The target is YbeY, a bacterial endoribonuclease involved in ribosomal RNA maturation. The site in question is a stretch of beta strands with a neighbouring helix and loops, where hydrophobic side chains lie among many acidic ones. The binder is a nanobody, and both chains are numbered sequentially, without an antibody numbering scheme. All structures and binding effects here come from computational prediction, not from measurements at the bench.

Target sequence: MDNRCDVAGPLSDPFSSHIEKFVVSCCQEVFGKRCPVAVSIAIVDDDEIQSLNREYRDKDEPTDVLSFEDDLIIEDGTSFVGDIIVSLPYAQRDKGDKPILEYVLFLVAHGLLHLSGLDHKTDEERLQMIEKGEELVRKYAPKI

Starting nanobody: EVQLVESGGGLVQAGGSLRLSCVASGIEKRSIAMAWYRQPPGNERDWVATISIYAKLYADSVKGRFTVSRDNAKNTLYLQMNSLEPEDTATYYCWDKNNKIWGQGTLVTVSS

Co-folded model of the target and the binder:
Amino acid sequence: MDNRCDVAGPLSDPFSSHIEKFVVSCCQEVFGKRCPVAVSIAIVDDDEIQSLNREYRDKDEPTDVLSFEDDLIIEDGTSFVGDIIVSLPYAQRDKGDKPILEYVLFLVAHGLLHLSGLDHKTDEERLQMIEKGEELVRKYAPKI
Amino acid sequence: EVQLVESGGGLVQAGGSLRLSCVASGIEKRSIAMAWYRQPPGNERDWVATISIYAKLYADSVKGRFTVSRDNAKNTLYLQMNSLEPEDTATYYCWDKNNKIWGQGTLVTVSS
């Protein structure tokens, strides 16, 4: 049984195969003994992520990434660990000088860390999660 | 009190279709992930399908034949079952992860 990643959403083309490969490569390091895992990634616009943020987080505004943690056993002991939702337009505005794919992968890595149980309640924890996400991208981002 | 009620089961010939529904009541908070399981006679409960915000996941045995969907306004989970085979005979249950509850089940019998 291998780790699985499904990529969906109206803006997932052309990123989907790169995101799938990246996520699968990260799973052992991020989830460890919980593997095998299944993860859902969606690439959406600002309106869609704002609707989700409003419905599930009581915030009526767009954001760059949302994570929805789960722990549902599907077939053969694989755990569905949840959804990561990224707004592509938001990411495009926030990426600065980074290539858009690299920045999307960083947001996905941040979401994976949240699904694994990490949180950032202090500034130090936030910086540690940012650094870990950047390390995951350097280590596992697919080569072109 | 949260309750899940499945419906839509029945007797159908092989090759036929059925649509199952699972209505949730007493929900204070929408469930992010819900699932269908089935228990064939004399066997353990097997996972069939999961739906989350965007994910739709299927067991290999039903992929391409079954479709999971939901209507959040009605708090209802659906399972569209096409090209039914006798091996699909089972009691079908819905599962609400957030509330950690099962429905009572609806029986599907597929005759050859």

At the start, the binder's CDR2 lies across target F68, F80 and D83, CDR1 reaches the target helix at E55 and Y56, and CDR3 meets target D71 and L72. Each trial makes one or two replacements in the running best.

Q: Binder R30, in CDR1, forms a salt bridge with target E55. What does R30Y do?

A: It comes out about level in the prediction, so the starting design remains the running best. The tyrosine finds no lasting partner, which suggests that the salt bridge is worth little, as is common for charge pairs exposed to water.

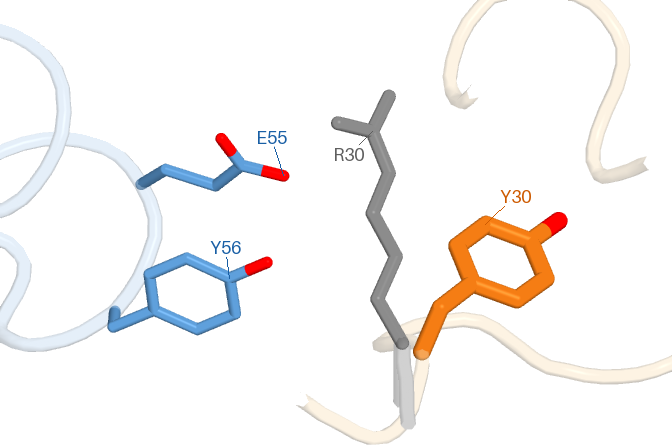
R30Y beside target E55 and Y56, with the old side chain in gray, the new one in orange and target residues in blue. In every panel, a dashed line is a polar contact in that particular model; the text counts only contacts that most of the models share.

Q: Its CDR1 neighbour S31 has no consistent contact with the target. How does S31T fare?

A: The prediction hardly moves, and serine stays. Threonine makes no regular contact either, so its extra methyl group probably has nothing to rest against.

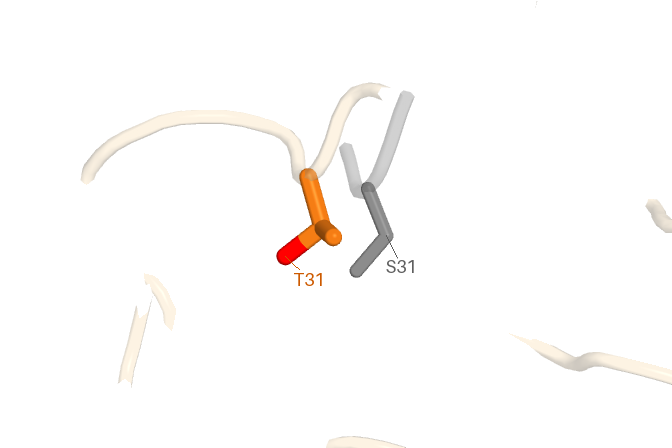
S31T, with no target residue near enough to be shown.

Q: Binder I32, also in CDR1, rests against target Y56 and F68. What happens with I32T?

A: This design comes out ahead in the prediction and becomes the running best. The threonine only grazes target F68, E69 and D70, while binder L57 gains contact with target I74. A small polar group may suit this acidic edge better than isoleucine does, although such light contacts do not fully explain the gain.

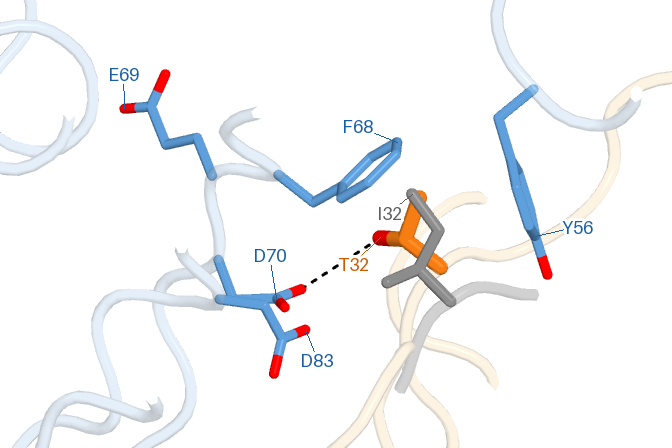
I32T among target Y56, F68, E69, D70 and D83.

Q: In CDR2, binder S52 and A55 both touch target F80 and hydrogen-bond to target D83, the alanine through its backbone. What about S52I with A55N?

A: The pair comes out far behind in the prediction and is dropped. Isoleucine touches target F80 and D83 but has no hydroxyl to offer, and asparagine bonds to target S40 instead. Binder I53 also loses its backbone bond to D83. Depriving that carboxylate of partners is a plausible cost, though the blame cannot be divided between the replacements.

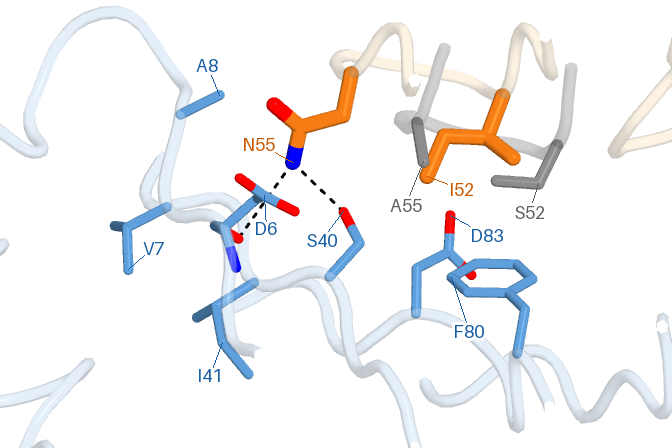
S52I and A55N with nearby target residues, including D6, S40, F80 and D83.

Q: With T32 in place, binder R30 touches target Y56 as well as pairing with target E55. What does R30Y do in this setting?

A: Again the prediction is roughly a tie, and the running best stands. The tyrosine keeps the contact with Y56 and gives up the salt bridge, a further hint that this charge pair is dispensable.

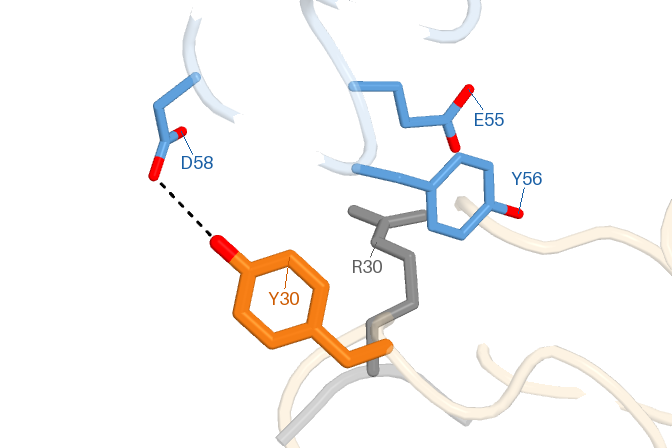
R30Y near target E55, Y56 and D58.

Q: In CDR2, binder I53 sits against target L52, Y56, F68 and D83. Binder Y54 covers target A8, G9, A42, V44 and I85 and hydrogen-bonds to E48, and both residues bond to target D83 through the backbone. How do I53F and Y54L fare together?

A: The prediction puts them far behind, and neither is kept. Phenylalanine reaches the same residues as isoleucine, but leucine retains only target A42, and the hydrogen bonds from both positions disappear. The larger ring may crowd the loop, the leucine may leave too much surface uncovered, or both.

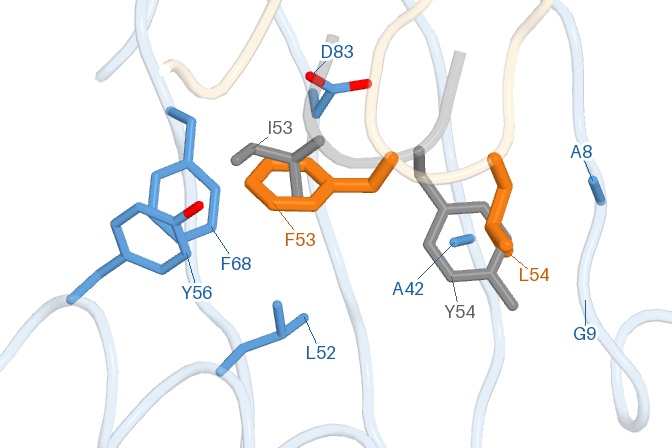
I53F and Y54L with target A8, G9, A42, L52, Y56, F68 and D83.

Q: Binder Y54 spans the patch around target A42 and E48, while binder L57, further along CDR2, leans on target I74 and F80. What follows from Y54D with L57F?

A: This combination lands far behind in the prediction and is set aside. The nanobody shifts on the target, with aspartate touching only A42 and phenylalanine adding target A38 to the old leucine contacts. A short, negative side chain seems poorly suited to a nonpolar patch bordered by acids, but Y54D is not tested alone.

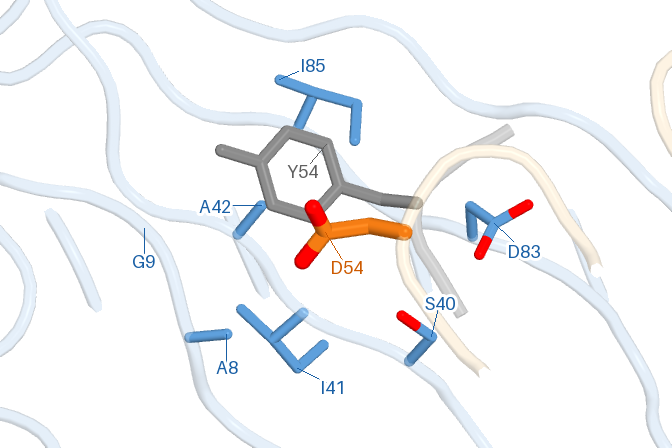
Y54D with surrounding target residues, including A8, S40, A42, D83 and I85.

Q: Binder A33 in CDR1 brushes target D70 and L72, and binder A59 in CDR2 just reaches target E75. What do A33Y and A59G do?

A: They come out far behind in the prediction, so both alanines stay. The tyrosine and binder T50 now lie against target L72, while glycine still skims E75. Binder K97 loses target L72, and binder L57 loses target I74. Perhaps the bulky ring displaces its neighbours, though this trial alone cannot separate that from added flexibility at the glycine.

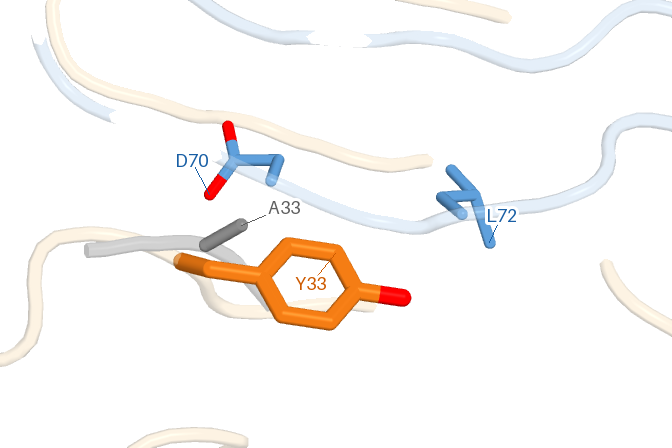
A33Y beside target D70 and L72.

Q: Binder A55 touches target F80 and bonds to D83, and binder L57 contacts target I74 and F80. What is the effect of A55T with L57Y?

A: The result is about even in the prediction, and the running best is unchanged. Threonine meets target D6 and hydrogen-bonds to S40. Tyrosine keeps the leucine's partners, adds target R4 and A38, and bonds to D6. However, binder I53 and Y54 lose their backbone bonds to target D83, so gains and losses may cancel.

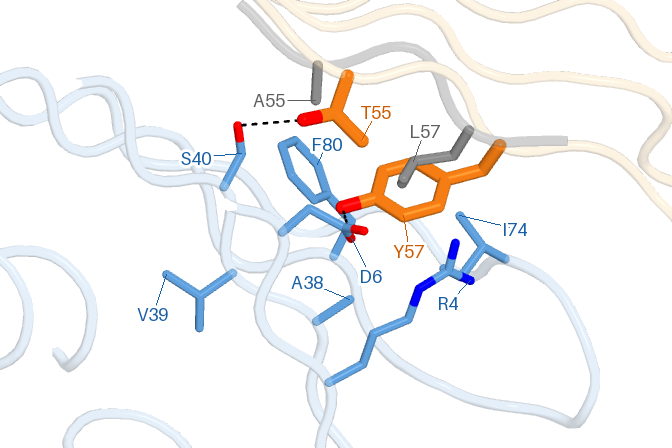
A55T and L57Y with target R4, D6, A38, V39, S40, I74 and F80.

Q: Binder I53 nestles among target L52, Y56 and F68 and also touches D83. How does I53T fare?

A: It comes out behind in the prediction, and isoleucine is retained. Threonine keeps target Y56, F68 and the backbone bond to D83 but no longer reaches L52. Next door, binder Y54 loses its own backbone bond to D83. This hydrophobic cluster probably needs more nonpolar bulk than threonine supplies.

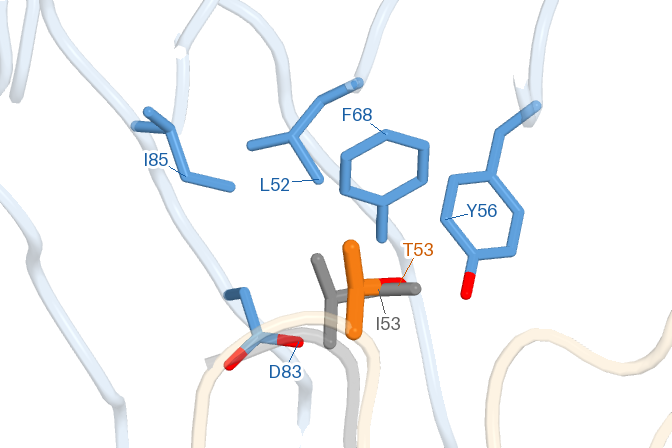
I53T among target L52, Y56, F68, D83 and I85.

Q: Binder Y54 lies across the patch around target A42 and bonds to target E48 and D83. What does Y54H change?

A: The two designs finish about level in the prediction, and tyrosine stays. Histidine touches target A8 and A42 and keeps the backbone bond to D83, while binder T32 settles against target F68. The bond to E48 therefore looks optional. A flat ring that preserves the backbone bond may matter more, since the leucine and aspartate designs have neither feature.

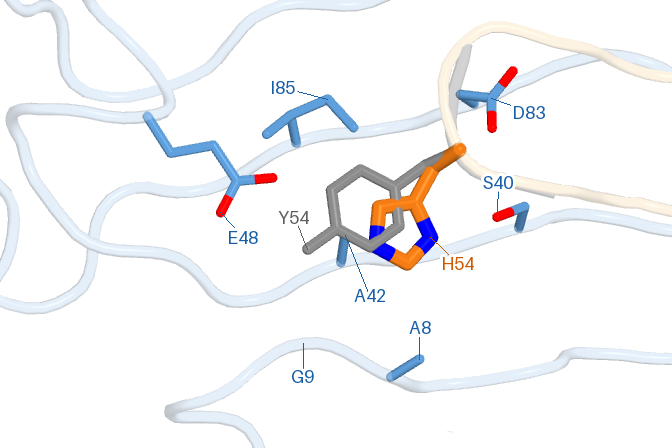
Y54H with nearby target residues, including A8, A42, E48, D83 and I85.

Q: Binder R30 contacts target E55 and Y56, and binder K97 in CDR3 lies against target L72. What comes of R30L with K97H?

A: Neither ahead nor behind to speak of in the prediction, the pair is not carried forward. Leucine has no stable contact, while histidine keeps L72 and hydrogen-bonds to target D71. Binder K29 also bonds to the backbone of target E55. These additions may simply make up for the lost arginine contacts.

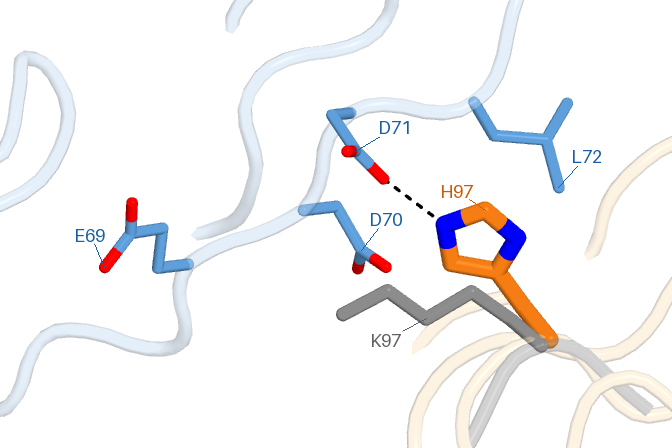
K97H beside target E69, D70, D71 and L72.

Q: Binder K97 has target L72 as its only steady partner. What happens with K97N alone?

A: The prediction puts it ahead, and K97N joins I32T in the running best. Asparagine still touches L72, as binder T50 now does too, and binder T32 closes in on target F68. The shorter side chain may let its neighbours sit more snugly, since its own contacts do not explain the improvement.

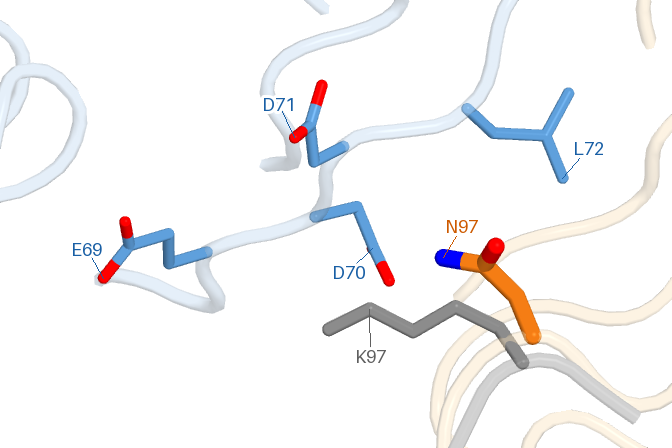
K97N beside target E69, D70, D71 and L72.

Q: Binder L57 rests on target I74 and F80, and the new binder N97 on target L72. How do L57T and N97P fare?

A: Together they fall far behind in the prediction and are discarded. Proline keeps L72, but threonine loses both hydrophobic partners and merely brushes target D6. Uncovering I74 and F80 is a likely cost, and proline could also strain the CDR3 backbone.

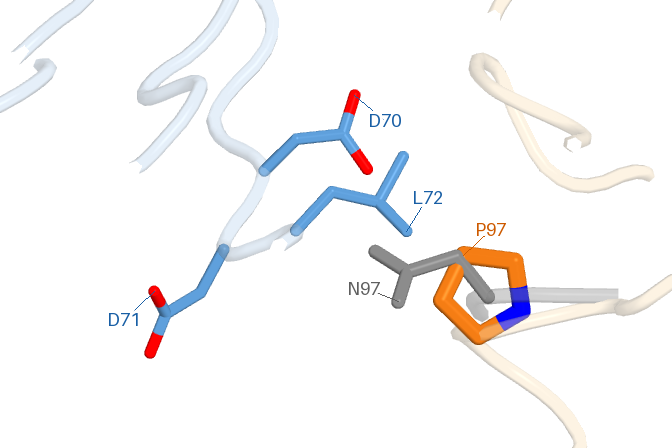
N97P near target D70, D71 and L72.

Q: Binder A59 makes only glancing contact with target E75. What does A59G do by itself?

A: It leaves the prediction essentially unchanged, and alanine stays. Glycine makes the same faint contact, and binder Y54 slips off target G9. This points to A33Y as the likelier problem in the earlier pair, although the running best has changed since then.

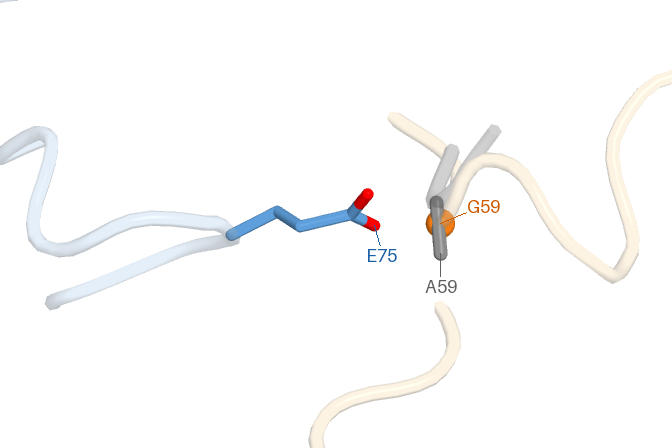
A59G next to target E75.

Q: Binder R30 pairs with target E55 and touches Y56, while binder I53 fills the cluster at target L52, Y56 and F68. What about R30W with I53F?

A: This design comes out behind in the prediction and is not kept. Tryptophan only grazes Y56, and binder K29 takes up contacts with E55 and Y56. Phenylalanine adds target I85 but lacks the backbone bond to target D83. Both designs containing I53F lose that bond, hinting that the ring fits awkwardly, though neither isolates it.

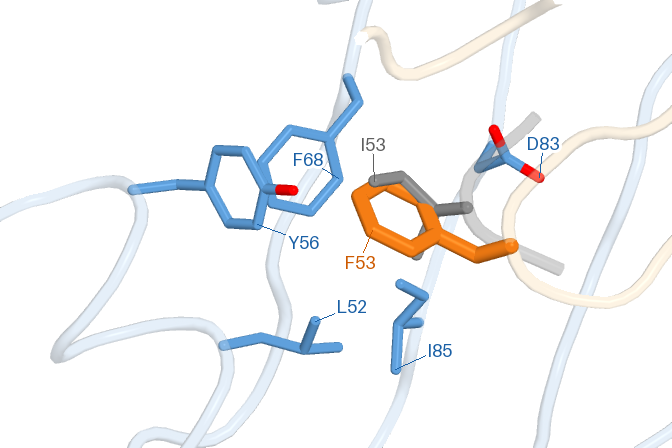
I53F among target L52, Y56, F68, D83 and I85.

Q: Binder R30 still meets target E55 and Y56, and binder L57 meets target I74 and F80. What do R30N and L57Y do together?

A: They come out ahead in the prediction and enter the running best. Asparagine only skims its two neighbours, while binder K29 touches target Y56 and forms a salt bridge with target D58. Tyrosine keeps I74 and F80, adds target R4 and A38, and hydrogen-bonds to target D6. The backbone bonds from binder I53 and Y54 to target D83 survive, unlike in the pairing with A55T. That may let the tyrosine's wider reach pay off, but neither replacement can take sole credit.

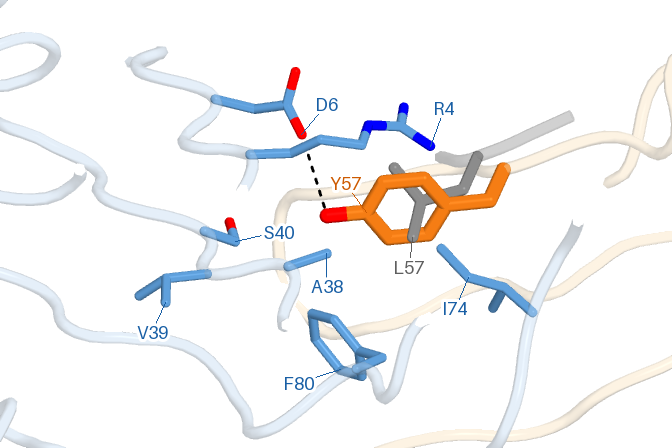
L57Y with target R4, D6, A38, V39, S40, I74 and F80.

The overall best design carries R30N, I32T, L57Y and K97N. It comes out far ahead of the start in the prediction, and its interface is modelled with confidence.

Final nanobody: EVQLVESGGGLVQAGGSLRLSCVASGIEKNSTAMAWYRQPPGNERDWVATISIYAKYYADSVKGRFTVSRDNAKNTLYLQMNSLEPEDTATYYCWDNNNKIWGQGTLVTVSS

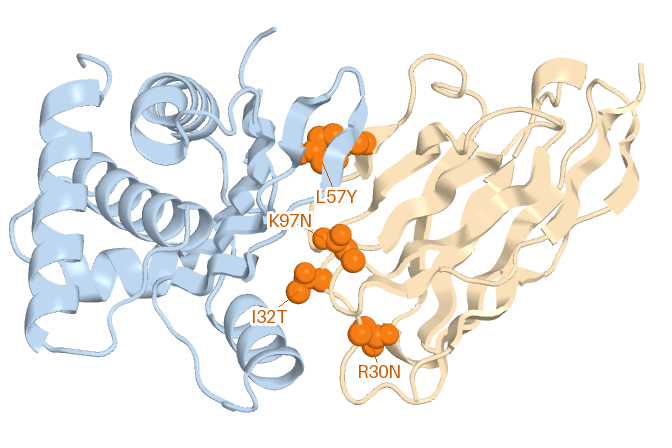
The whole final complex, with the target in pale blue, the binder in pale orange and side chains that differ from the start as orange spheres.

The predictions favor a binder anchored by CDR2, with hydrogen bonds to target D83 from binder S52 and the backbones of positions 53 and 54. Isoleucine is the preferred fit at binder 53, against target L52, Y56 and F68, and either tyrosine or histidine serves at binder 54. Binder 57 appears to need a large side chain over target I74 and F80, with tyrosine also reaching target D6.

Around that core, the predictions favor compact, neutral polar residues. Binder T32 and N97 both hydrogen-bond to target D70 in the final model, and asparagine does better than lysine despite the acidic surroundings. Framework W47 of the binder, never varied, supports the interface at target I74 and E75, while binder 30 tolerates several side chains and needs no salt bridge.

The predictions disfavor threonine at binder 53. On the less certain evidence of paired replacements, they also warn against added bulk at binder 33, 52 or 53, leucine or aspartate at 54, asparagine at 55, threonine at 57 and proline at 97. New contacts look most useful when they leave the hydrogen bonds around target D83 intact.